# Substitutions in a minibinder against GroES

GroES is the bacterial co-chaperonin that caps the GroEL folding chamber. The site addressed by this 90-residue minibinder comprised an exposed strand edge, its flanking loops and the nearby N-terminal segment.

Target sequence: MNFKPLANRVLIEREEEVTTTASGIIIPDNAKEKPLQGKVLAVGPDAEEEGIKVGDTVVFGKYAGTEIVLDNNEYLILNSDEILGILG

Starting binder sequence: SNYSEREVRVNIAGVEVTFTFIFDKNGKAIGVGLKQQPPEPQLRLIEENRERFVRVIMKYAGMSRAEAEERLEMLMRIVRKRVAAERAAR

Predicted structure:
Amino acid sequence: MNFKPLANRVLIEREEEVTTTASGIIIPDNAKEKPLQGKVLAVGPDAEEEGIKVGDTVVFGKYAGTEIVLDNNEYLILNSDEILGILG
Amino acid sequence: SNYSEREVRVNIAGVEVTFTFIFDKNGKAIGVGLKQQPPEPQLRLIEENRERFVRVIMKYAGMSRAEAEERLEMLMRIVRKRVAAERAAR
Repeated sequence: MNFKPLANRVLIEREEEVTTTASGIIIPDNAKEKPLQGKVLAVGPDAEEEGIKVGDTVVFGKYAGTEIVLDNNEYLILNSDEILGILG
Repeated sequence: SNYSEREVRVNIAGVEVTFTFIFDKNGKAIGVGLKQQPPEPQLRLIEENRERFVRVIMKYAGMSRAEAEERLEMLMRIVRKRVAAERAAR
């Protein structure tokens, strides 16, 4: 894949729903929406400036972003302001 | 970058639907996306308005009907996977 997002967009490979936090992050029991996490595959220049890097695992809201079919593969595109945190 | 993108917002059956199209340097559409929404209502909207979704993809991605239908079916499979995942989490 040689797609490079523009502006503050980030290309994500979606991972499983965050059901337990191996890093010790506590998710309140009364949260309506459990967040998701995914691995950053590509970053736009503004997102890179904000400290988001290829290889990061990022946390985001369950319905955030745009699901996209790109070259017959399934990806998620997020804006950097939809990222809740970076797990490393 | 050698890519361009176009975001198109349309009203389908009273719902604002946001498409994202990705084009290569030659202007050929290589990506079609839909802004995420709760997946069960989203799937129902697509199924009930399939012709309208196909027509939007044809118009703005410059695809034949067959190509547009293929892309929409791939998107629907993604949404169906999300429906199944939500039901399993209940």

All structures and binding outcomes described here were predicted by a model, not measured.

Initially, the binder's third strand paired through the backbones of Ile30, Val32 and Leu34 with target Asp71, Val69 and Glu67, and its second helix lay against the same region. Each round altered the parent sequence, meaning the best design up to that point.

## Round 1: Arg82→Met

Arg82→Met, in the binder's second helix, left predicted affinity about the same and was not retained. Arginine had formed a salt bridge with target Glu67 but sat near the positive target Arg14; methionine only grazed both. Lost attraction and relieved repulsion may have cancelled.

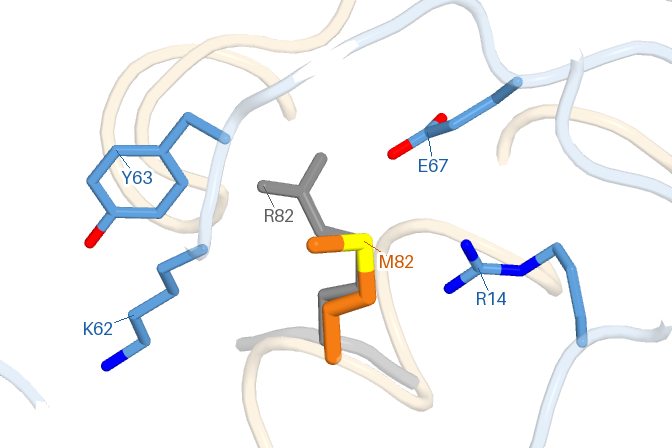
Arg82→Met, with the old side chain gray, the new one orange, and target Arg14, Lys62, Tyr63 and Glu67 blue. Dashes in these pictures mark polar contacts in a single prediction; only those that persist from model to model count as bonds in the text.

## Round 2: Ile22→Val

Predicted affinity fell sharply with Ile22→Val in the second strand. Isoleucine had rested against a hydrophobic cluster of target Phe3, Ile68 and Leu70. Valine, one carbon smaller, may have underfilled it, although the variant could not be placed reliably.

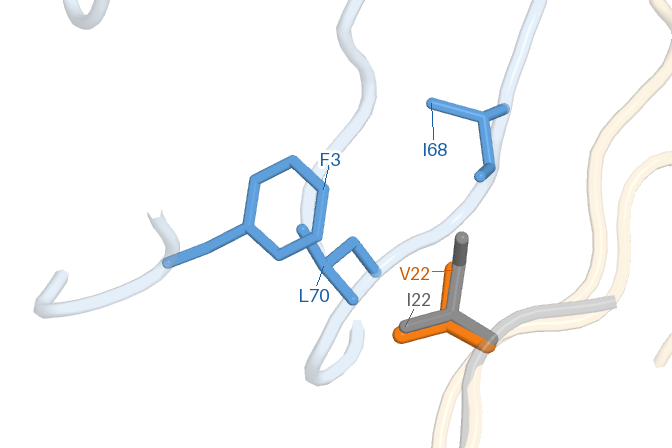
Ile22→Val, overlaid on the parent pose, with target Phe3, Ile68 and Leu70.

## Round 3: Ile78→Met

Ile78→Met, in the second helix, was computed to be strongly favorable and entered the parent sequence. Methionine kept isoleucine's packing against target Glu67 and Glu74 and also reached target Ile68. Its longer, flexible chain probably fitted this surface more closely.

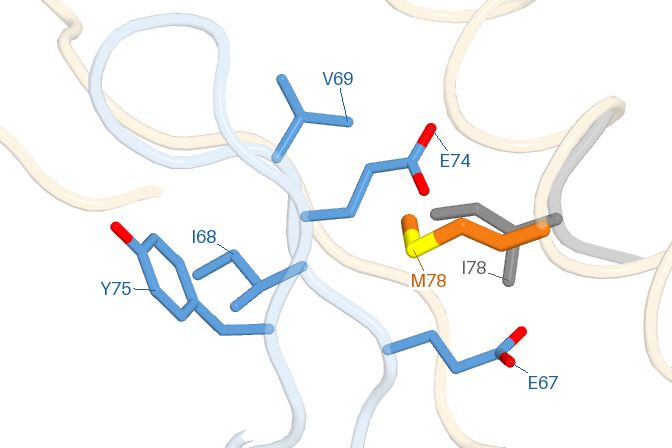
Ile78→Met with target Glu67, Ile68 and Glu74.

## Round 4: Gly31→Trp + Gln36→Phe

The pair Gly31→Trp + Gln36→Phe was far inferior by the score. Binder Gly31, in the third strand, had skimmed target Ile68, Val69 and Leu70. In the following loop, Gln36 had hydrogen-bonded to target Glu15 and the backbone of target Ala64 and Gly65. No dependable complex emerged, and either aromatic ring could have been responsible.

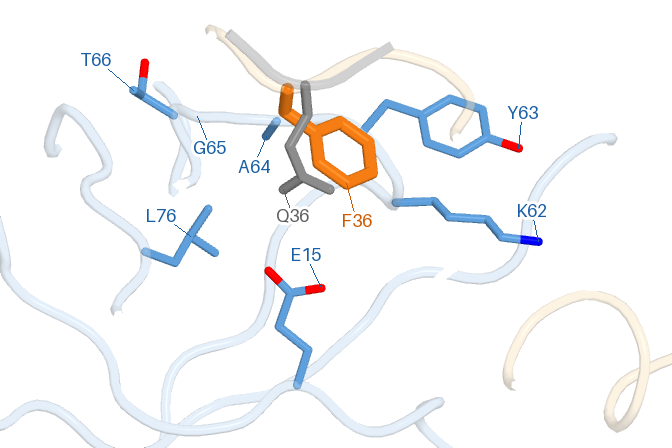
Gln36→Phe, overlaid on the parent pose, with target Glu15, Tyr63, Ala64, Gly65 and Leu76.

## Round 5: Glu5→Gln

Glu5→Gln, in the first strand, was computed to be roughly neutral, so the parent sequence stood. A salt bridge with target Arg9 gave way to packing against target Leu6, suggesting that this charge pair was replaceable.

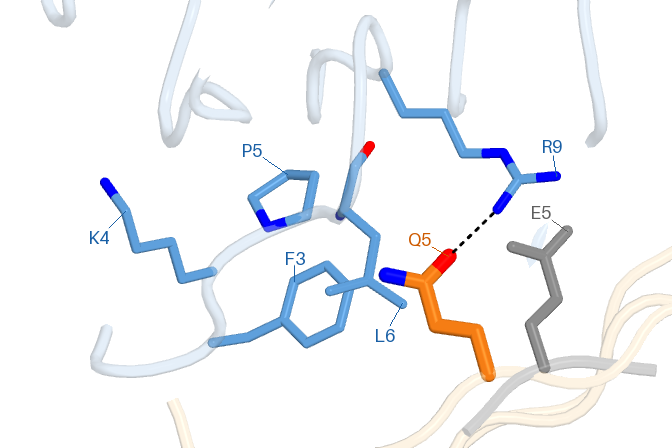
Glu5→Gln with target Phe3, Leu6 and Arg9.

## Round 6: Pro38→Glu

With Pro38→Glu, predicted affinity rose, and the substitution was carried forward. Both residues lay against target Tyr63 from the loop before the first helix. Elsewhere, binder Tyr3 gained a hydrogen bond to the backbone of target Asn2. Local contacts did not explain the gain, though removing proline's ring may have relaxed the loop.

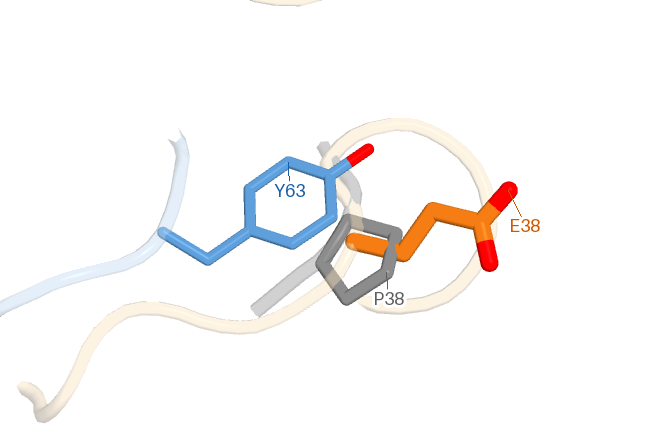
Pro38→Glu beside target Tyr63.

## Round 7: Met78→Tyr

Met78→Tyr was computed to be strongly unfavorable. Tyrosine added contacts with target Arg14 and Tyr75, including a hydrogen bond to the latter's backbone, but lost target Ile68. Like isoleucine, it apparently could not match methionine's fit, and its additional contacts did not compensate.

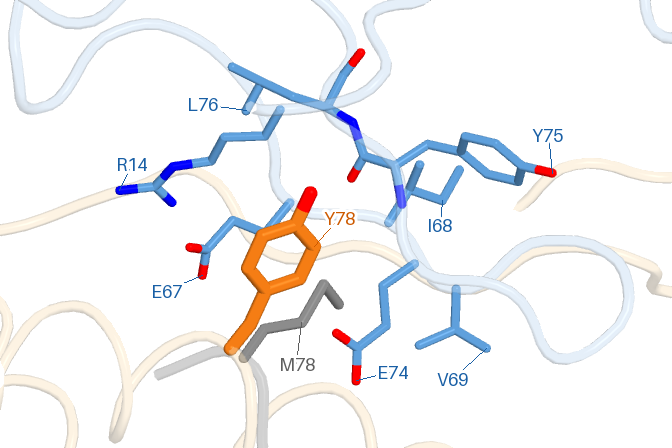
Met78→Tyr with target Arg14, Glu67, Ile68, Glu74 and Tyr75.

## Round 8: Val32→Ile

Val32→Ile, in the third strand, was about level by the score and was not kept. Both residues hydrogen-bonded to target Val69 through the main chain, and both have the β-branched shape that suits a strand.

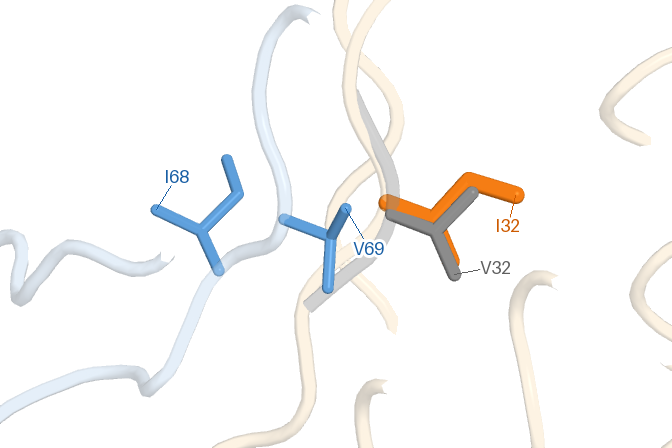
Val32→Ile with target Ile68 and Val69.

## Round 9: Gln36→Asn + Arg77→Lys

Predicted affinity fell steeply after Gln36→Asn + Arg77→Lys. The shorter asparagine preserved the bonds to the target backbone but no longer reached target Leu76. In the second helix, lysine lost arginine's salt bridge with target Glu74, and binder Met78 slipped off target Ile68. This round alone could not apportion the loss.

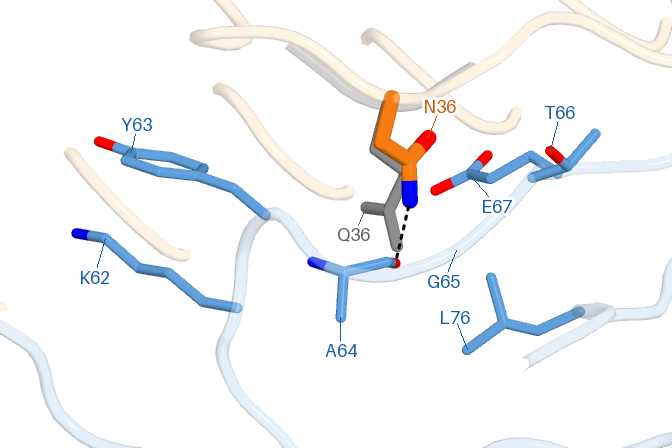
Gln36→Asn with target Tyr63, Ala64, Gly65, Glu67 and Leu76.

## Round 10: Thr20→Leu + Ile30→Arg

The variant Thr20→Leu + Ile30→Arg was superior by the score and became the parent sequence. In the second strand, leucine settled against target Thr66, which threonine had scarcely reached. Arginine maintained the strand pairing and traded packing against target Leu70 for a salt bridge with target Asp71 and a hydrogen bond to the backbone of target Asn2. Either the added packing or the polar contacts could have helped.

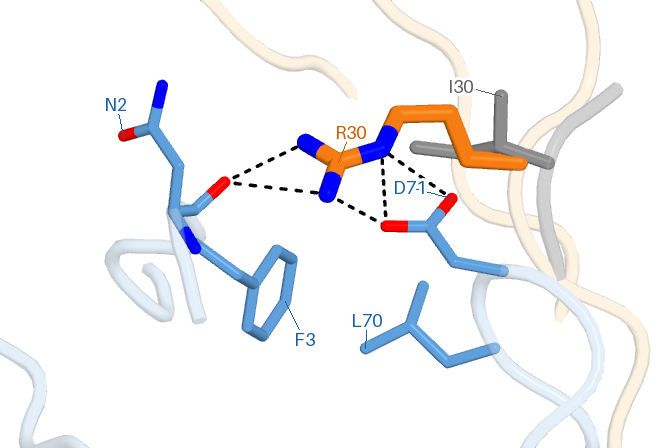
Ile30→Arg with target Asn2, Phe3, Leu70 and Asp71.

## Round 11: Val32→Trp

Val32→Trp was computed to be unfavorable. Tryptophan kept the backbone bond to target Val69 and added packing there, but other contacts rearranged: binder Arg30 and Gln36 lost hydrogen bonds to target Asn2 and Arg14, respectively. The bulky ring may have nudged the interface out of alignment.

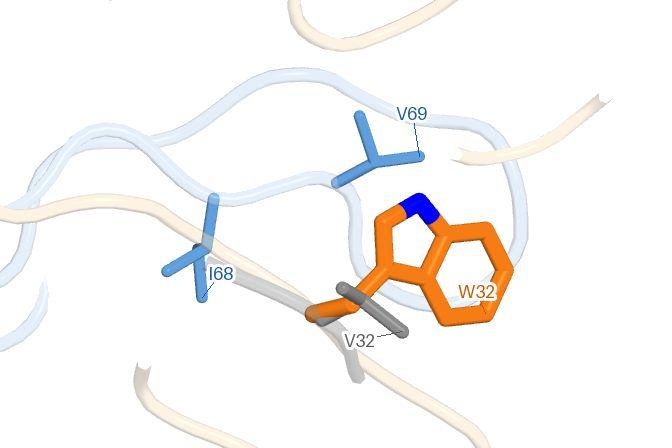
Val32→Trp with target Ile68 and Val69.

## Round 12: Arg30→Ile + Leu75→Ile

Predicted affinity hardly moved with Arg30→Ile + Leu75→Ile, and the parent sequence was retained. Binder position 30 exchanged its polar side-chain contacts for renewed packing against target Leu70, while Ile75, in the second helix, largely withdrew from target Val69. Arginine therefore seemed dispensable, although the paired substitutions could have masked each other.

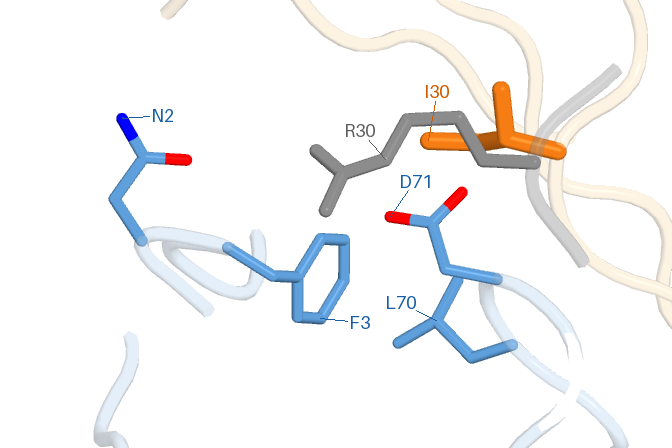
Arg30→Ile with target Asn2, Phe3, Leu70 and Asp71.

## Round 13: Arg77→Lys

On its own, Arg77→Lys was computed to be about neutral and was not adopted. The salt bridge with target Glu74 again disappeared, at little apparent cost. This pointed to Gln36→Asn as the likelier cause of the loss in round 9.

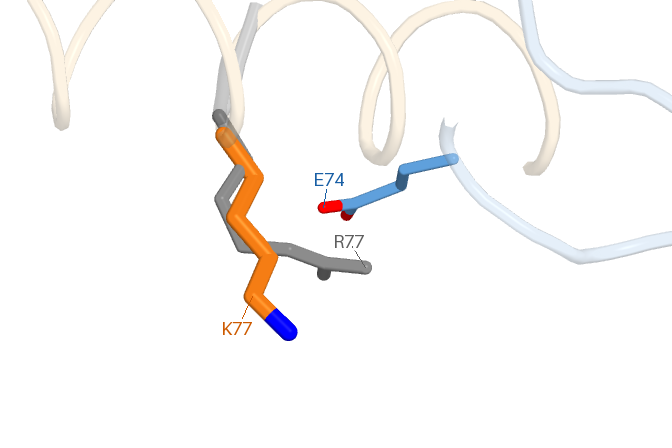
Arg77→Lys beside target Glu74.

## Round 14: Val32→Ile

Repeated in the newer parent sequence, Val32→Ile again left predicted affinity essentially unchanged, and valine stayed. The backbone bond to target Val69 persisted, and the extra carbon found no new partner.

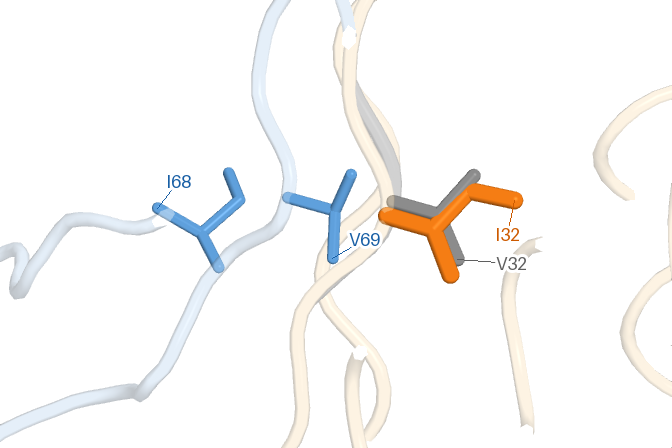
Val32→Ile next to target Ile68 and Val69.

## Round 15: Gly31→Tyr

Gly31→Tyr was far inferior by the score. Glycine had sat between strand-pairing residues, close to target Ile68, Val69 and Leu70, and the variant yielded no trustworthy binding arrangement. There was probably no room for a ring, an explanation that also fitted tryptophan in round 4.

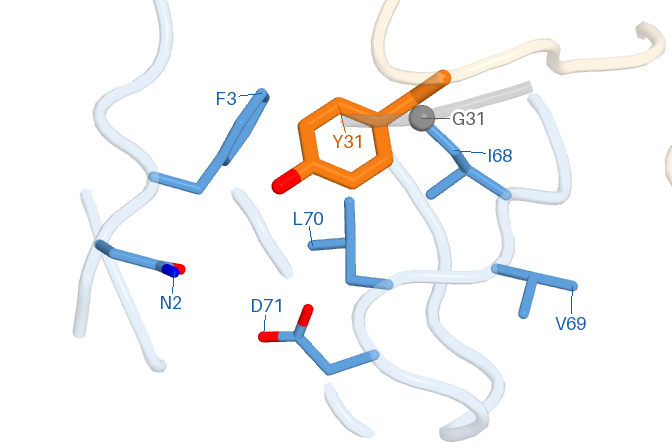
Gly31→Tyr, overlaid on the parent pose, with target Ile68, Val69 and Leu70.

## Round 16: Gln36→Tyr

A large fall in predicted affinity followed Gln36→Tyr. Tyrosine retained the backbone bond to target Gly65 but lost hydrogen bonds to target Arg14 and Ala64, along with packing against target Glu67 and Leu76. Together with the asparagine result, this suggested that both glutamine's reach and its slim amide mattered.

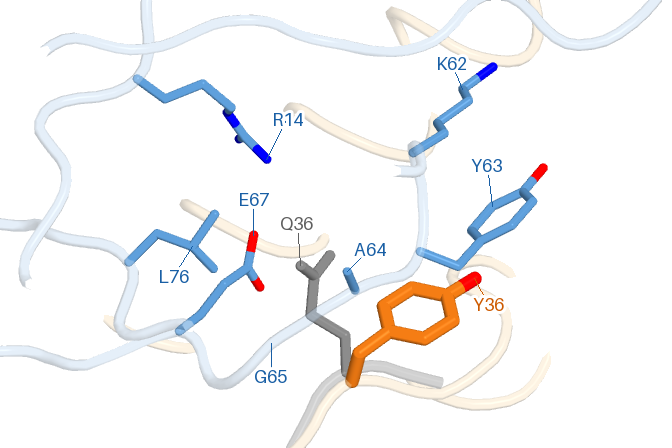
Gln36→Tyr with target Arg14, Ala64, Gly65, Glu67 and Leu76.

## Round 17: Gly33→Tyr + Gln37→Met

Gly33→Tyr + Gln37→Met was computed to be strongly unfavorable. From the third strand, tyrosine pressed against target Ile68, which glycine had only brushed, and bonded to the backbone of target Val69. The binder shifted, separating its Ile22 from target Leu70 and breaking its backbone bond to target Asp71. Binder loop position 37 remained marginal to target Tyr63, so crowding by tyrosine was the more plausible cause, though it was not tested alone.

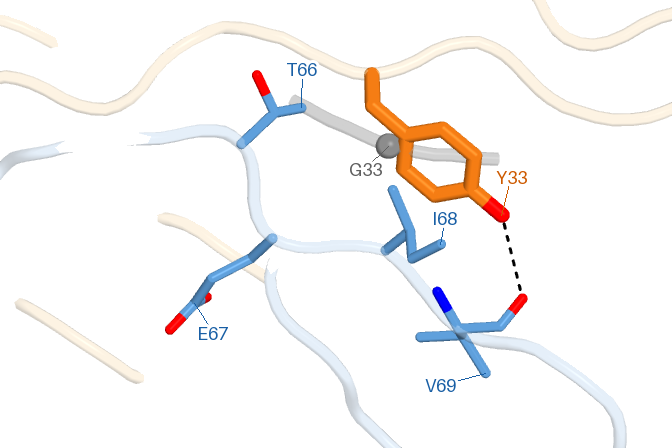
Gly33→Tyr with target Thr66, Glu67, Ile68 and Val69.

## The resulting design

The best design carried Thr20→Leu + Ile30→Arg + Pro38→Glu + Ile78→Met. It was far superior to the start by the score, and its interface was predicted with confidence.

Final binder sequence: SNYSEREVRVNIAGVEVTFLFIFDKNGKARGVGLKQQEPEPQLRLIEENRERFVRVIMKYAGMSRAEAEERLEMLMRMVRKRVAAERAAR

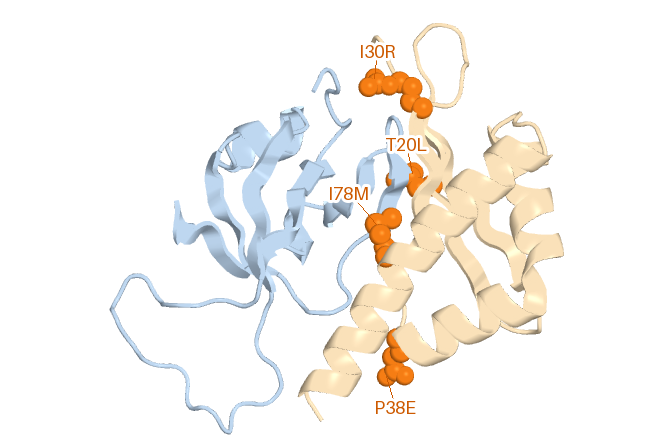
The final complex, with GroES pale blue, the binder pale orange and side chains that differ from the start as orange spheres.

## What GroES wanted from a binder

The predictions favored a binder strand paired with the target's edge through positions 30, 32 and 34, with glycine at 31 and 33. Around it, they favored closely fitted side chains: isoleucine at 22 against target Phe3 and Leu70, flexible methionine at 78 reaching target Ile68, and glutamine at 36 bonding to the target backbone while reaching target Leu76. Glutamate was preferred to proline at binder position 38, and leucine at 20 with arginine at 30 helped as a pair.

The salt bridges from binder positions 5, 77 and 82 could each be lost with little predicted cost, and position 32 accepted valine or isoleucine. The changes to avoid were shortening at 22 and probably 36, and aromatic bulk at 31, 32, 36, 78 and probably 33, even where a ring made new contacts.